Editing a minibinder against a PAAR domain-containing protein from Acinetobacter

Our target is a PAAR domain-containing protein from Acinetobacter, or possibly one domain of it.

The target sequence: MSKPMITKGATTTHGGAVSEVLDTFSIDGKKIHLDGMQHYCPLCKKNVSAIGTDNTKNVMGKKMVFEGDKTTCGASFIANQGLAFADTGGAALGKNLLSQLTLNQPSHEFAERFLLRSLTTDEVIHNGEYEIYKNGQLVFKGKTDEEGMTQPISGVENEEIEIRILKEGKNHG

The starting binder: MKMKLLMRMFKALQKHNPGITPLSLFFDKDGNPVIRFRYDKPGAKPHEIIFDKDLNFISLSEL

Modelled complex:
Amino acid sequence: MSKPMITKGATTTHGGAVSEVLDTFSIDGKKIHLDGMQHYCPLCKKNVSAIGTDNTKNVMGKKMVFEGDKTTCGASFIANQGLAFADTGGAALGKNLLSQLTLNQPSHEFAERFLLRSLTTDEVIHNGEYEIYKNGQLVFKGKTDEEGMTQPISGVENEEIEIRILKEGKNHG
Amino acid sequence: MKMKLLMRMFKALQKHNPGITPLSLFFDKDGNPVIRFRYDKPGAKPHEIIFDKDLNFISLSEL
């Protein structure tokens, strides 16, 4: 029986509210609460910590927290319900991520294009040089277009695809 | 076929996390999908997200 994961804005049976979350990454548009993260418990009038018990998943070295998990004061978390991840407690997250995509591409298209951004400036890399390696071998050299997109990249099962950004070819404007 | 799906999974992640750039996409020795990426900010270390064969989330780690 799977339970929803706890995200920003969730509450507890003691009226506590989750505000501390992993800020650097969103899963299905939600920021998640992790083992050891704190909030104020208004019933117990003290800060309390989440107790994650699921050893099968790991986020940045910490356990995830699910509905029904406890705080150090014994309160239970209540999910604030996001349909995209609710039934599986995050277990089917990859499938939920796919359901968020509009699949407007014809069934005959196999390859995907990627937006490349600068590792130093947070800017889209227009007309920038990149390389594609498959299983450690260089297979393609290209430039991103004026929107920062690679050419279509395809692959088969058991390939490792590596994308190397060589040169930020930003056009002056 | 599965690589196409893994690529689409990254695009969905990037939609919700527009400040990430792909580094590599592969399946590990157990057939689990693996996506490595980096945040688009100075000093950011590479990150890795792993799913199981049924596309259930397993882990998110800093490399």
């Amino acid at each position: 029986m799977s339970k929803p994961m706890i995200t920003k804005g969730a509450t507890t049976t003691h009226g506590g509210a989750v505000s501390e979350v992993l800020d650097t990454f969103s899963i299905d548009g939600k920021k998640i609460h992790l083992d050891g993260m704190q909030h104020y418990c208004p019933l117990c009038k003290k800060n309390v910590s989440a107790i994650g018990t699921d050893n099968t998943k790991n986020v940045m070295g910490k356990k995830m927290v699910f509905e029904g998990d406890k705080t150090t004061c014994g309160a239970s978390f209540i999910a604030n319900q996001g349909l995209a991840f609710a039934d599986t407690g995050g277990a089917a997250l990859g499938k939920n991520l796919l359901s968020q995509l509009t699949l407007n591409q014809p069934s005959h298209e196999f390859a995907e294009r990627f937006l490349l951004r600068s590792l130093t400036t947070d800017e889209v890399i227009h007309n920038g040089e990149y390389e594609i390696y498959k299983n450690g071998q260089l297979v393609f050299k290209g430039k991103t277009d004026e929107e920062g997109m690679t050419q279509p990249i395809s692959g088969v099962e058991n390939e490792e695809i590596e994308i190397r950004i060589l040169k930020e070819g930003k056009n002056h404007g | 076929m599965k690589m196409k799906l893994l690529m689409r999974m990254f695009k969905a992640l990037q939609k919700h996390n527009p400040g990430i750039t792909p580094l590599s996409l592969f399946f590990d020795k157990d057939g689990n999908p693996v996506i490595r990426f980096r945040y688009d900010k100075p000093g950011a270390k590479p990150h890795e997200i792993i799913f199981d064969k049924d596309l259930n989330f397993i882990s998110l780690s800093e490399l």

Everything said here about structure and binding is computed, and nothing has been measured.

The first candidate carries N56V. N56 lies in a loop near the binder's C-terminal end, where it rests against the target's A91. As a result of N56V, predicted affinity toward the target is neither gained nor lost, so the starting design remains the best so far. V56 makes only a glancing contact with the target's D87. The likely reading is that this small contact at the rim carries little weight, whether the side chain is polar or greasy.

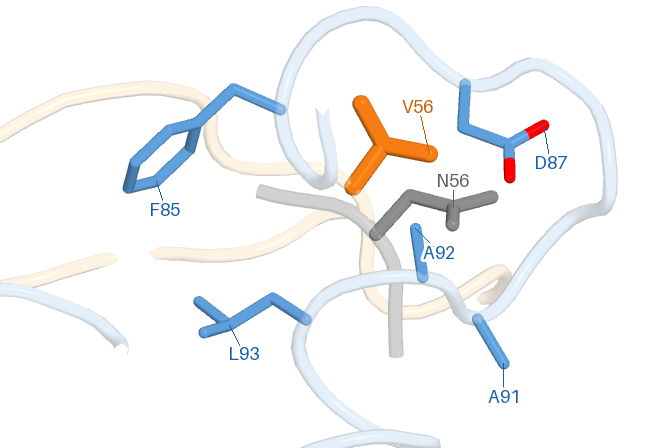
Close-up of N56V, with the old side chain in gray, the new one in orange, and the target's F85, D87, A91, A92 and L93 in blue. These views use one predicted model apiece and draw its polar contacts as dashes; a bond that most other predictions lack is treated as absent in the text.

The second candidate has two replacements, M7L and N17L. M7, in the first helix, sits against the target's E112, F114, I153 and S154. N17, in the loop after that helix, touches F25 and S26, and its side chain hydrogen-bonds to the backbone of S26. With both in place, binding is predicted to deteriorate versus the best design so far, which stays as it was. The model gives no dependable placement for either new side chain. Leucine cannot make the hydrogen bond that N17 made, which may be part of the loss, but the pair alone cannot tell us which replacement is responsible.

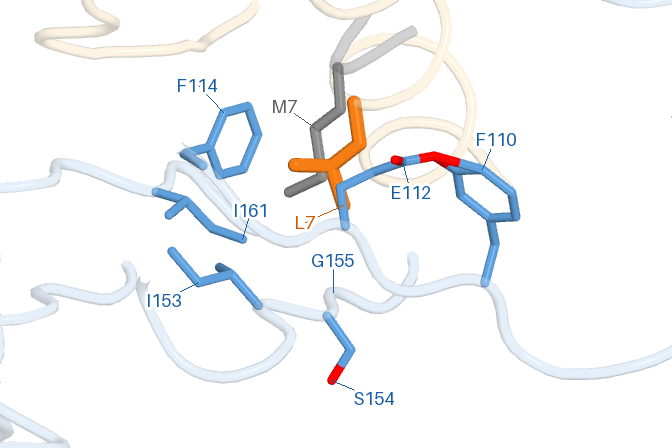
Close-up of M7L, with the target's F110, E112, F114, I153, S154, G155 and I161.

Next come M3F and F27L together. M3, early in the first helix, packs against the target's G155 and I161. F27, at the end of the binder's first strand, only grazes E159. I would annotate this pair as a probably neutral change, on the predictions, and it is not carried forward. The modelled pose is too uncertain to read new contacts from. Both replacements swap one greasy side chain for another, which may be why so little changes, though two opposing effects could also cancel.

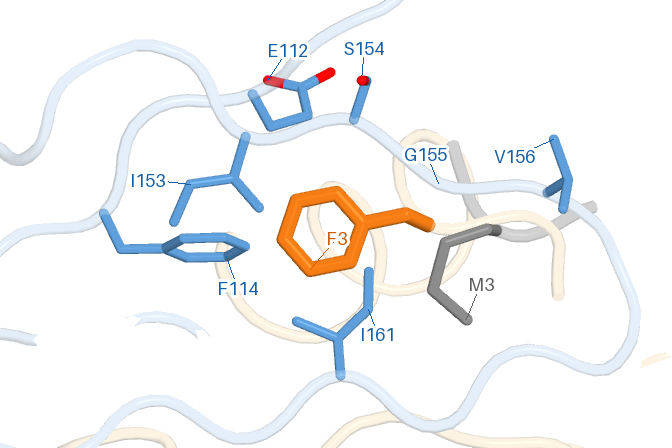
Close-up of M3F, laid onto the earlier design's pose, with the target's E112, F114, I153, S154, G155, V156 and I161.

Now F26G. F26 is in the first strand, with its ring against the target's E160. Predicted affinity is neither gained nor lost, and the best design so far keeps its phenylalanine. G26 has no side chain, and only slight contact with E159 and E160 is left. A greasy ring beside a charged glutamate probably earns little, so little is missed when it goes.

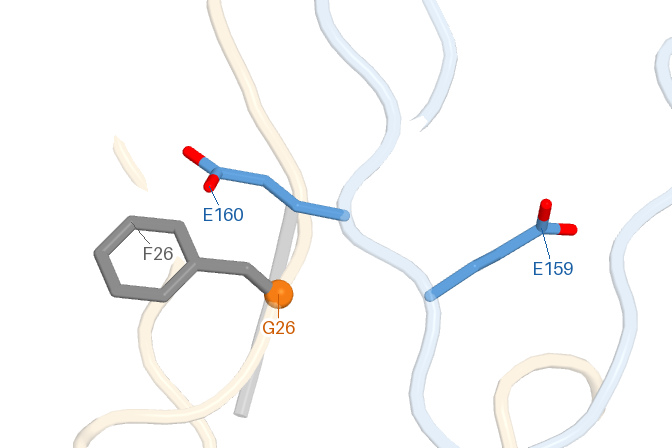
Close-up of F26G, with the target's E159 and E160.

The same position gives the next candidate, F26Y. Again the starting point is that ring against the target's E160; this time the ring stays and gains a hydroxyl. Binding is predicted to hold steady versus the best design so far, which is unchanged. The new side chain's position is not modelled with confidence, so we can't say whether the hydroxyl finds a partner. Taken with F26G, the result suggests a tolerant position.

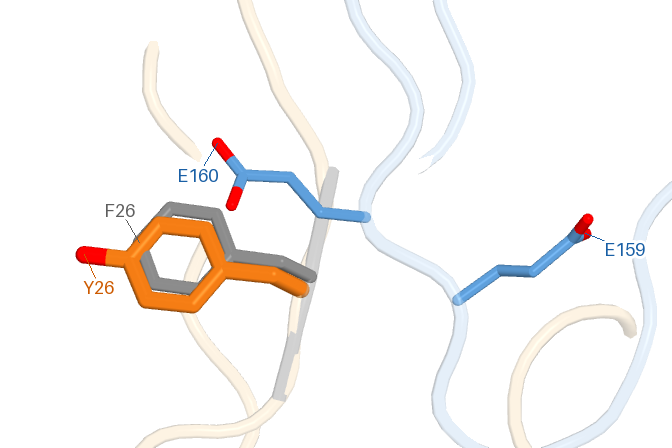
Close-up of F26Y, with the target's E159 and E160.

We move to the C-terminal loop and F57Y. F57 is in a busier place: it packs against the target's K57, V59, M64 and L93. This one is annotated as probably a worse binder, again by prediction, and F57 stays. The variant's pose is uncertain, so no new contacts can be read. One plausible reason is that the added hydroxyl puts a polar group into largely greasy surroundings.

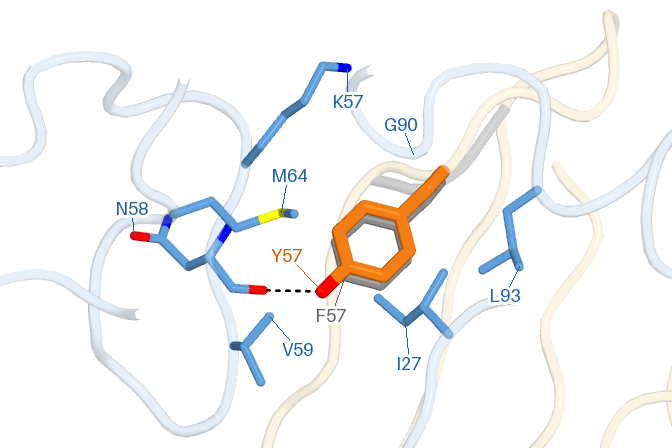
Close-up of F57Y, with the target's I27, K57, N58, V59, M64, G90 and L93.

The next candidate combines F27Y and E62Q. F27 barely meets the target's E159, and E62, in the last strand, lies against M60. As a result of the pair, predicted affinity is neither gained nor lost, and neither replacement is kept. Y27 makes no steady contact with the target, while Q62 still lies against M60. H16 of the binder loses its contact with the target's G29. Glutamine is close to glutamate in size, which fits the preserved contact with M60.

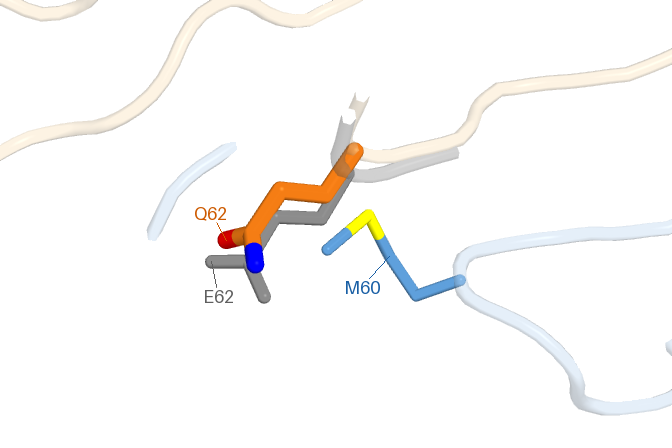
Close-up of E62Q, with the target's M60.

Then L25K. L25 is in the middle of the first strand. Its side chain packs on the target's F114, and its backbone pairs with the backbone of I161. Binding is predicted to deteriorate versus the best design so far, so L25 remains. No trustworthy pose comes with the variant. The likely problem is the charge: lysine brings one to a spot where leucine was meeting an aromatic ring.

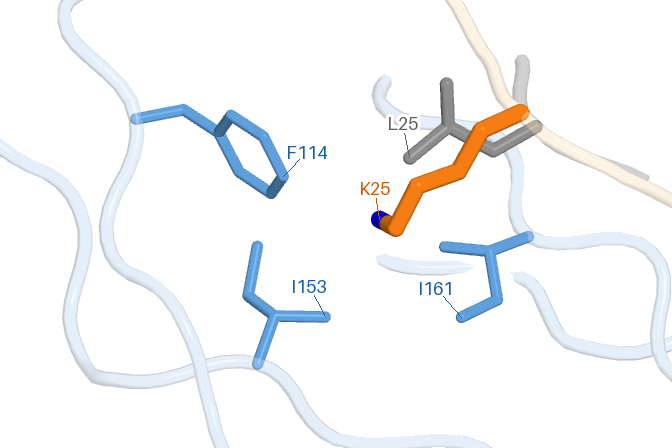
Close-up of L25K, laid onto the earlier design's pose, with the target's F114, I153 and I161.

The following candidate has K4R and F57E. K4, in the first helix, packs on the target's F110; F57 has the K57, V59, M64 and L93 contacts we met earlier. The annotation is probably a worse binder, as modelled, and both original residues stay. The new contacts can't be read with confidence. K4R keeps the positive charge, whereas F57E puts a negative charge among greasy neighbors, so the second is the likelier culprit. Since the two came together, that remains a suspicion.

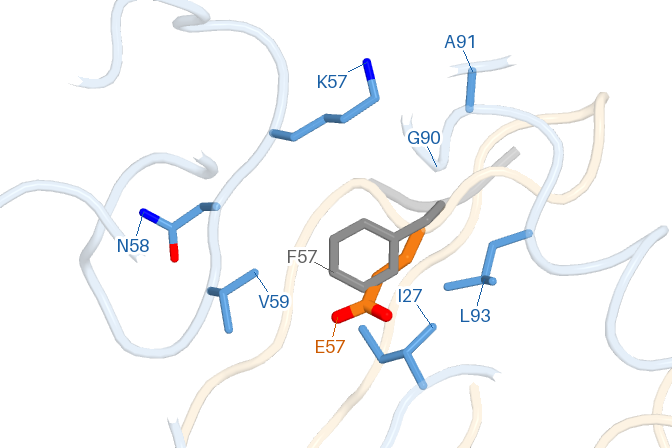
Close-up of F57E, laid onto the earlier design's pose, with the target's I27, K57, N58, V59, G90, A91 and L93.

Now L60N, in the last strand. L60 packs on the target's F25, V59 and M60, and its backbone pairs with N58 and M60. As a result of L60N, predicted affinity toward the target is lost, and the leucine stays. The pose is again unreliable. Asparagine is polar and probably a poor match for the greasy trio that L60 covers.

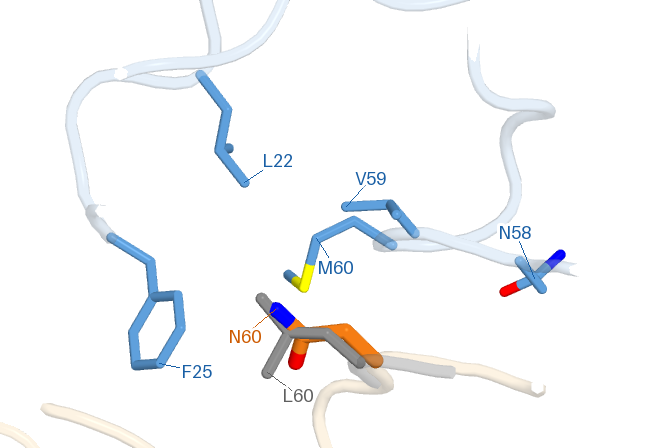
Close-up of L60N, laid onto the earlier design's pose, with the target's L22, F25, N58, V59 and M60.

M7L returns, this time alone. M7 still sits against the target's E112, F114, I153 and S154. Binding is predicted to hold steady versus the best design so far, which keeps M7. L7 stays on F114, I153 and S154, and meets I161 in place of E112. One greasy side chain seems to do about as well as the other here. This also sheds light on the earlier pair: M7L alone does not reproduce that loss, which points to N17L, or to the combination.

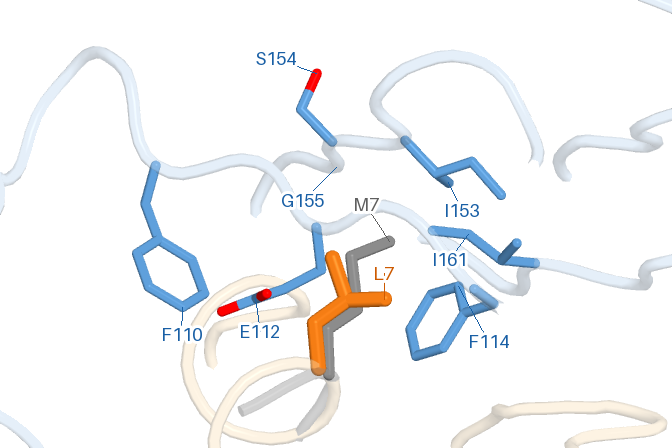
Close-up of M7L on its own, with the target's F110, E112, F114, I153, S154, G155 and I161.

The next candidate is D40N. D40 is in the loop after the second strand, touching the target's R117 and D122, and its negative charge lies close to that of D122. This is annotated as probably a far better binder, a large predicted gain, and D40N becomes part of the best design so far. N40 packs on S118, L119 and D122, and hydrogen-bonds to D122. The likely reason is that a repulsion between two acids is gone and a hydrogen bond has taken its place. Nearby, the binder's S24 also gains a hydrogen bond to the target's E160.

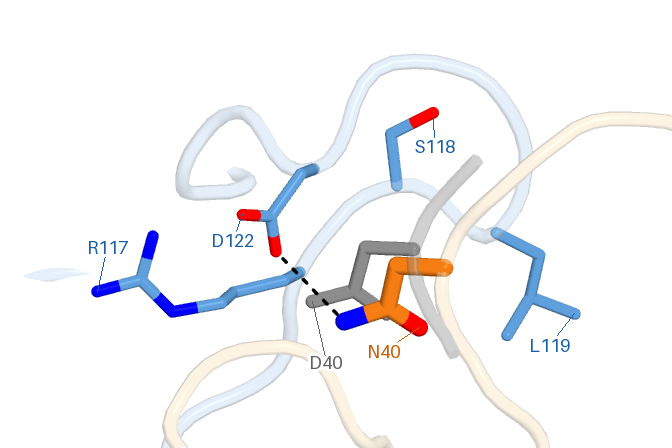
Close-up of D40N, with the target's R117, S118, L119 and D122.

On that new background come K4Y and F57L. K4 now packs on the target's F110 and E112. F57 touches K57, N58, V59, M64 and L93, and its backbone pairs with A91. As a result of the two, predicted affinity is gained, and both are carried forward. Y4 lies on F110, A111 and E112; L57 has fewer contacts, with I27 and M64. An aromatic ring at position 4 suits F110, and leucine keeps position 57 greasy, unlike the tyrosine and glutamate seen there before. The pair doesn't tell us how to divide the credit.

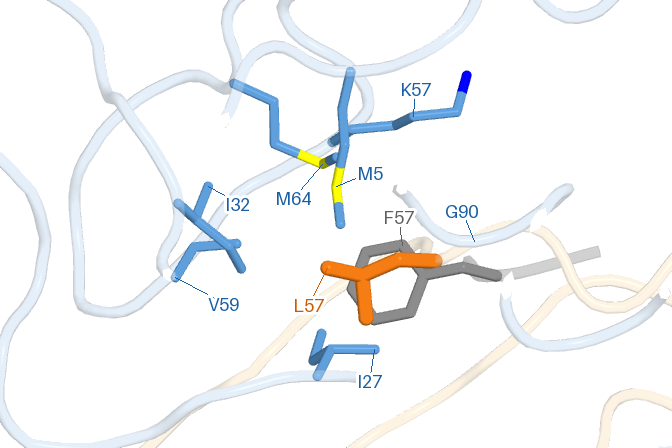
Close-up of F57L, with the target's M5, I27, I32, K57, V59, M64 and G90.

Next, L55R. L55 is in the same C-terminal loop, and in the best design so far it only brushes the target's G90. Binding is predicted to improve over that design, and R55 is carried forward. The arginine packs on the target's K95, an odd neighbor given that both are positive. Elsewhere, Y4 gains a hydrogen bond to E112, and the backbone of P18 gains one to R117. A longer side chain reaching more of the target may help, but the contacts don't really explain this gain.

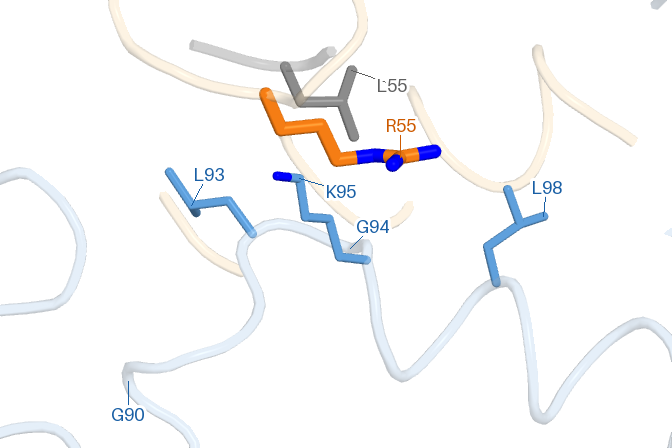
Close-up of L55R, with the target's G90, L93, G94, K95 and L98.

Back to the start of the first helix for K2F. K2 packs on the target's E157 and forms a salt bridge with it. The annotation reads probably a worse binder, by prediction, and K2 stays. F2 still touches E157, but a neutral ring cannot form the salt bridge, and that is the likely cost. A new salt bridge between the binder's K15 and the target's D87 doesn't appear to make up for it.

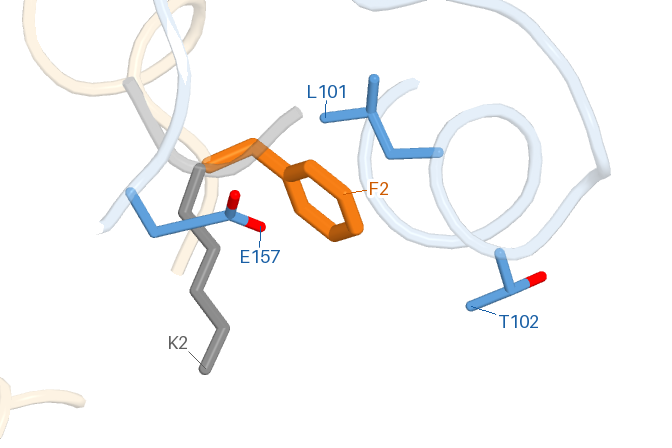
Close-up of K2F, with the target's L101, T102 and E157.

Position 60 comes round again with L60Y. L60 covers the target's F25, V59 and M60, with its backbone paired to N58 and M60. Predicted affinity toward the target is lost, and by a wide margin, so L60 remains. Curiously, Y60 keeps all of those contacts and adds L22. But Y39 no longer packs on F25, and H47 no longer packs on M60. The larger side chain is probably crowding its neighbors.

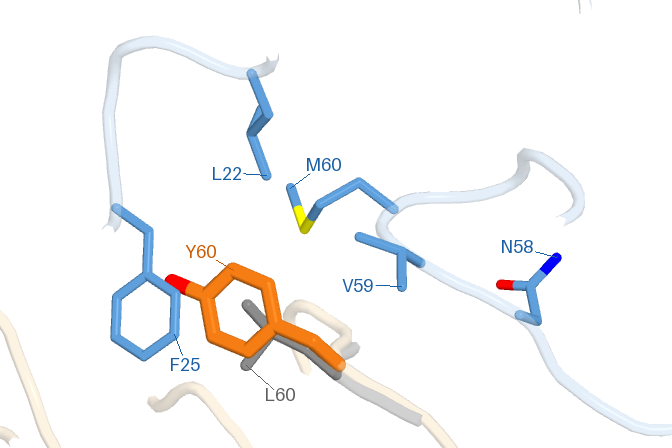
Close-up of L60Y, with the target's L22, F25, N58, V59 and M60.

Now Y39L with K41E, around the end of the second strand. Y39 packs on the target's F25, and its side chain hydrogen-bonds to the backbone of T24. K41's backbone pairs with that of L119. Binding is predicted to deteriorate severely versus the best design so far, which keeps both residues. L39 touches F25 and M60, E41 lands on M60, and the whole pose shifts. Leucine cannot make tyrosine's hydrogen bond, and K41E reverses a charge; either could contribute, and nothing here separates them.

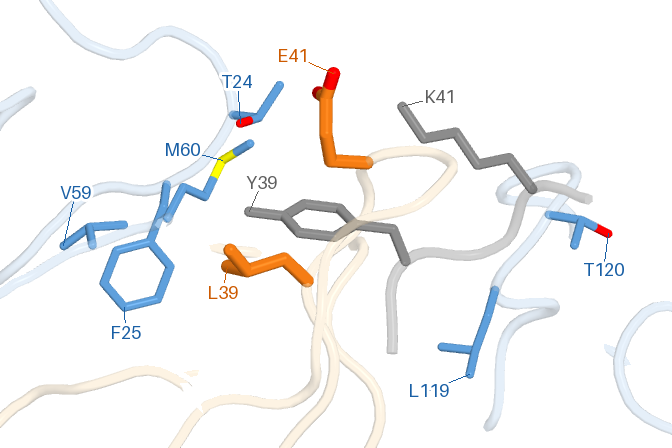
Close-up of Y39L and K41E, with the target's T24, F25, V59, M60, L119 and T120.

The next candidate is I49F, in the third strand, where I49 packs on the target's F25. This is annotated as probably a far worse binder, on the model's account, and I49 stays. F49 still packs on F25, and the binder's I20 joins it. R38 loses its side-chain hydrogen bond to the backbone of L119. The bulkier ring may fit poorly, but the contacts alone don't account for so large a drop.

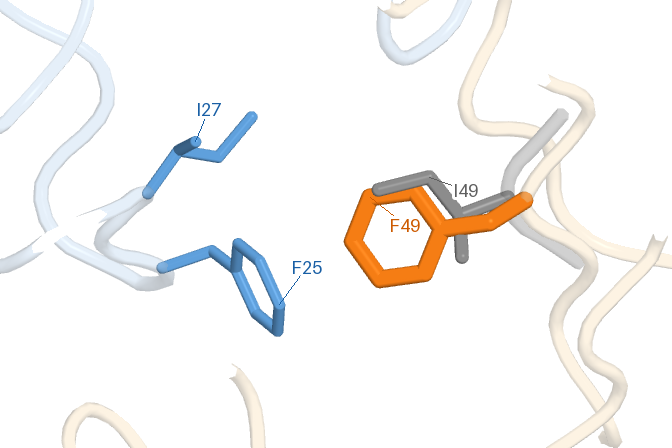
Close-up of I49F, with the target's F25 and I27.

Last, D54E and L60M. D54, in a loop, has no steady contact with the target, while L60 has the F25, V59 and M60 contacts and backbone pairing described before. As a result of the pair, predicted affinity is neither gained nor lost, and the best design so far stands. E54 just reaches S2 and K95, and M60 of the binder keeps every contact L60 had. Methionine is greasy and flexible, so it probably fits where asparagine and tyrosine did not. R38 loses its hydrogen bond to L119 here too, so that loss alone need not be costly.

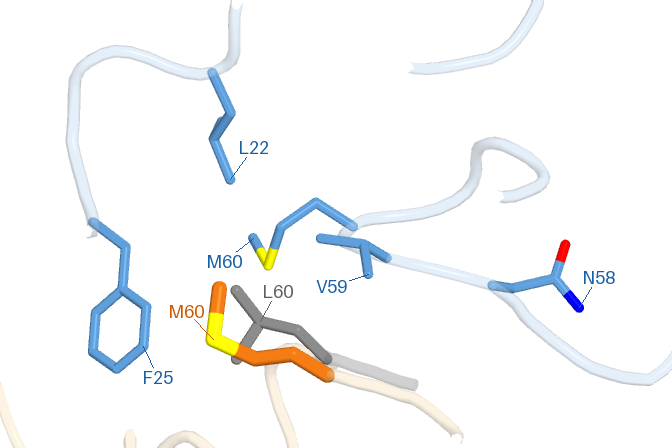
Close-up of L60M, with the target's L22, F25, N58, V59 and M60.

The overall best is therefore the design with K4Y, D40N, L55R and F57L, predicted to be far better than the start.

The final binder: MKMYLLMRMFKALQKHNPGITPLSLFFDKDGNPVIRFRYNKPGAKPHEIIFDKDRNLISLSEL

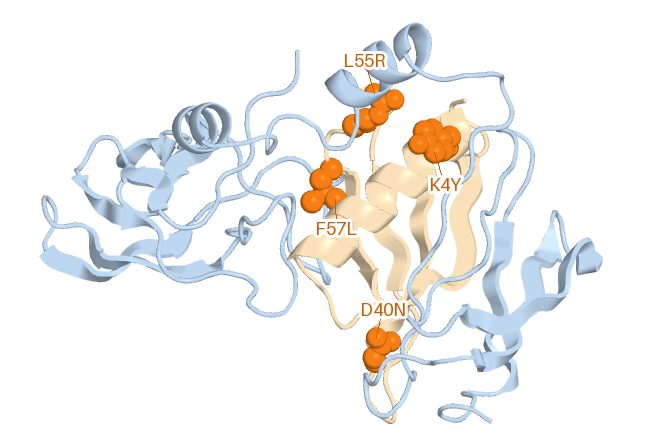
The whole final complex, with the target in pale blue, the binder in pale orange, and the side chains that differ from the start as orange spheres.

So what does this target want from a binder, as far as the predictions go? They favor a first helix that puts positive charge near the target's acids: K2 bridges E157, and R8 and K11 bridge E112. Only K2 was tested, and losing its charge was costly. Between them, the helix wants a greasy side chain at position 7, leucine or methionine, and an aromatic at position 4 looks promising beside F110, though it arrived together with F57L.

The first strand pairs with the target's strand at I161 and I163, and position 25 should stay greasy, not charged. Positions 26 and 56 are forgiving. In the loop after the second strand, position 40 faces D122: avoid a negative charge there, and favor a neutral side chain that can hydrogen-bond.

The target's F25 is a center of greasy contact, shared by L13, F37, Y39, I49 and L60. Position 60 favors leucine or methionine, and disfavors a polar asparagine or a bulky tyrosine. Position 49 favors isoleucine over phenylalanine. At position 57 the predictions favor a purely greasy residue over tyrosine or glutamate, with the doubt that glutamate and leucine were each tested alongside a change at position 4. Arginine at 55 is favored for reasons still unclear. N17, Y39 and K41 are best left alone until someone tests them one at a time.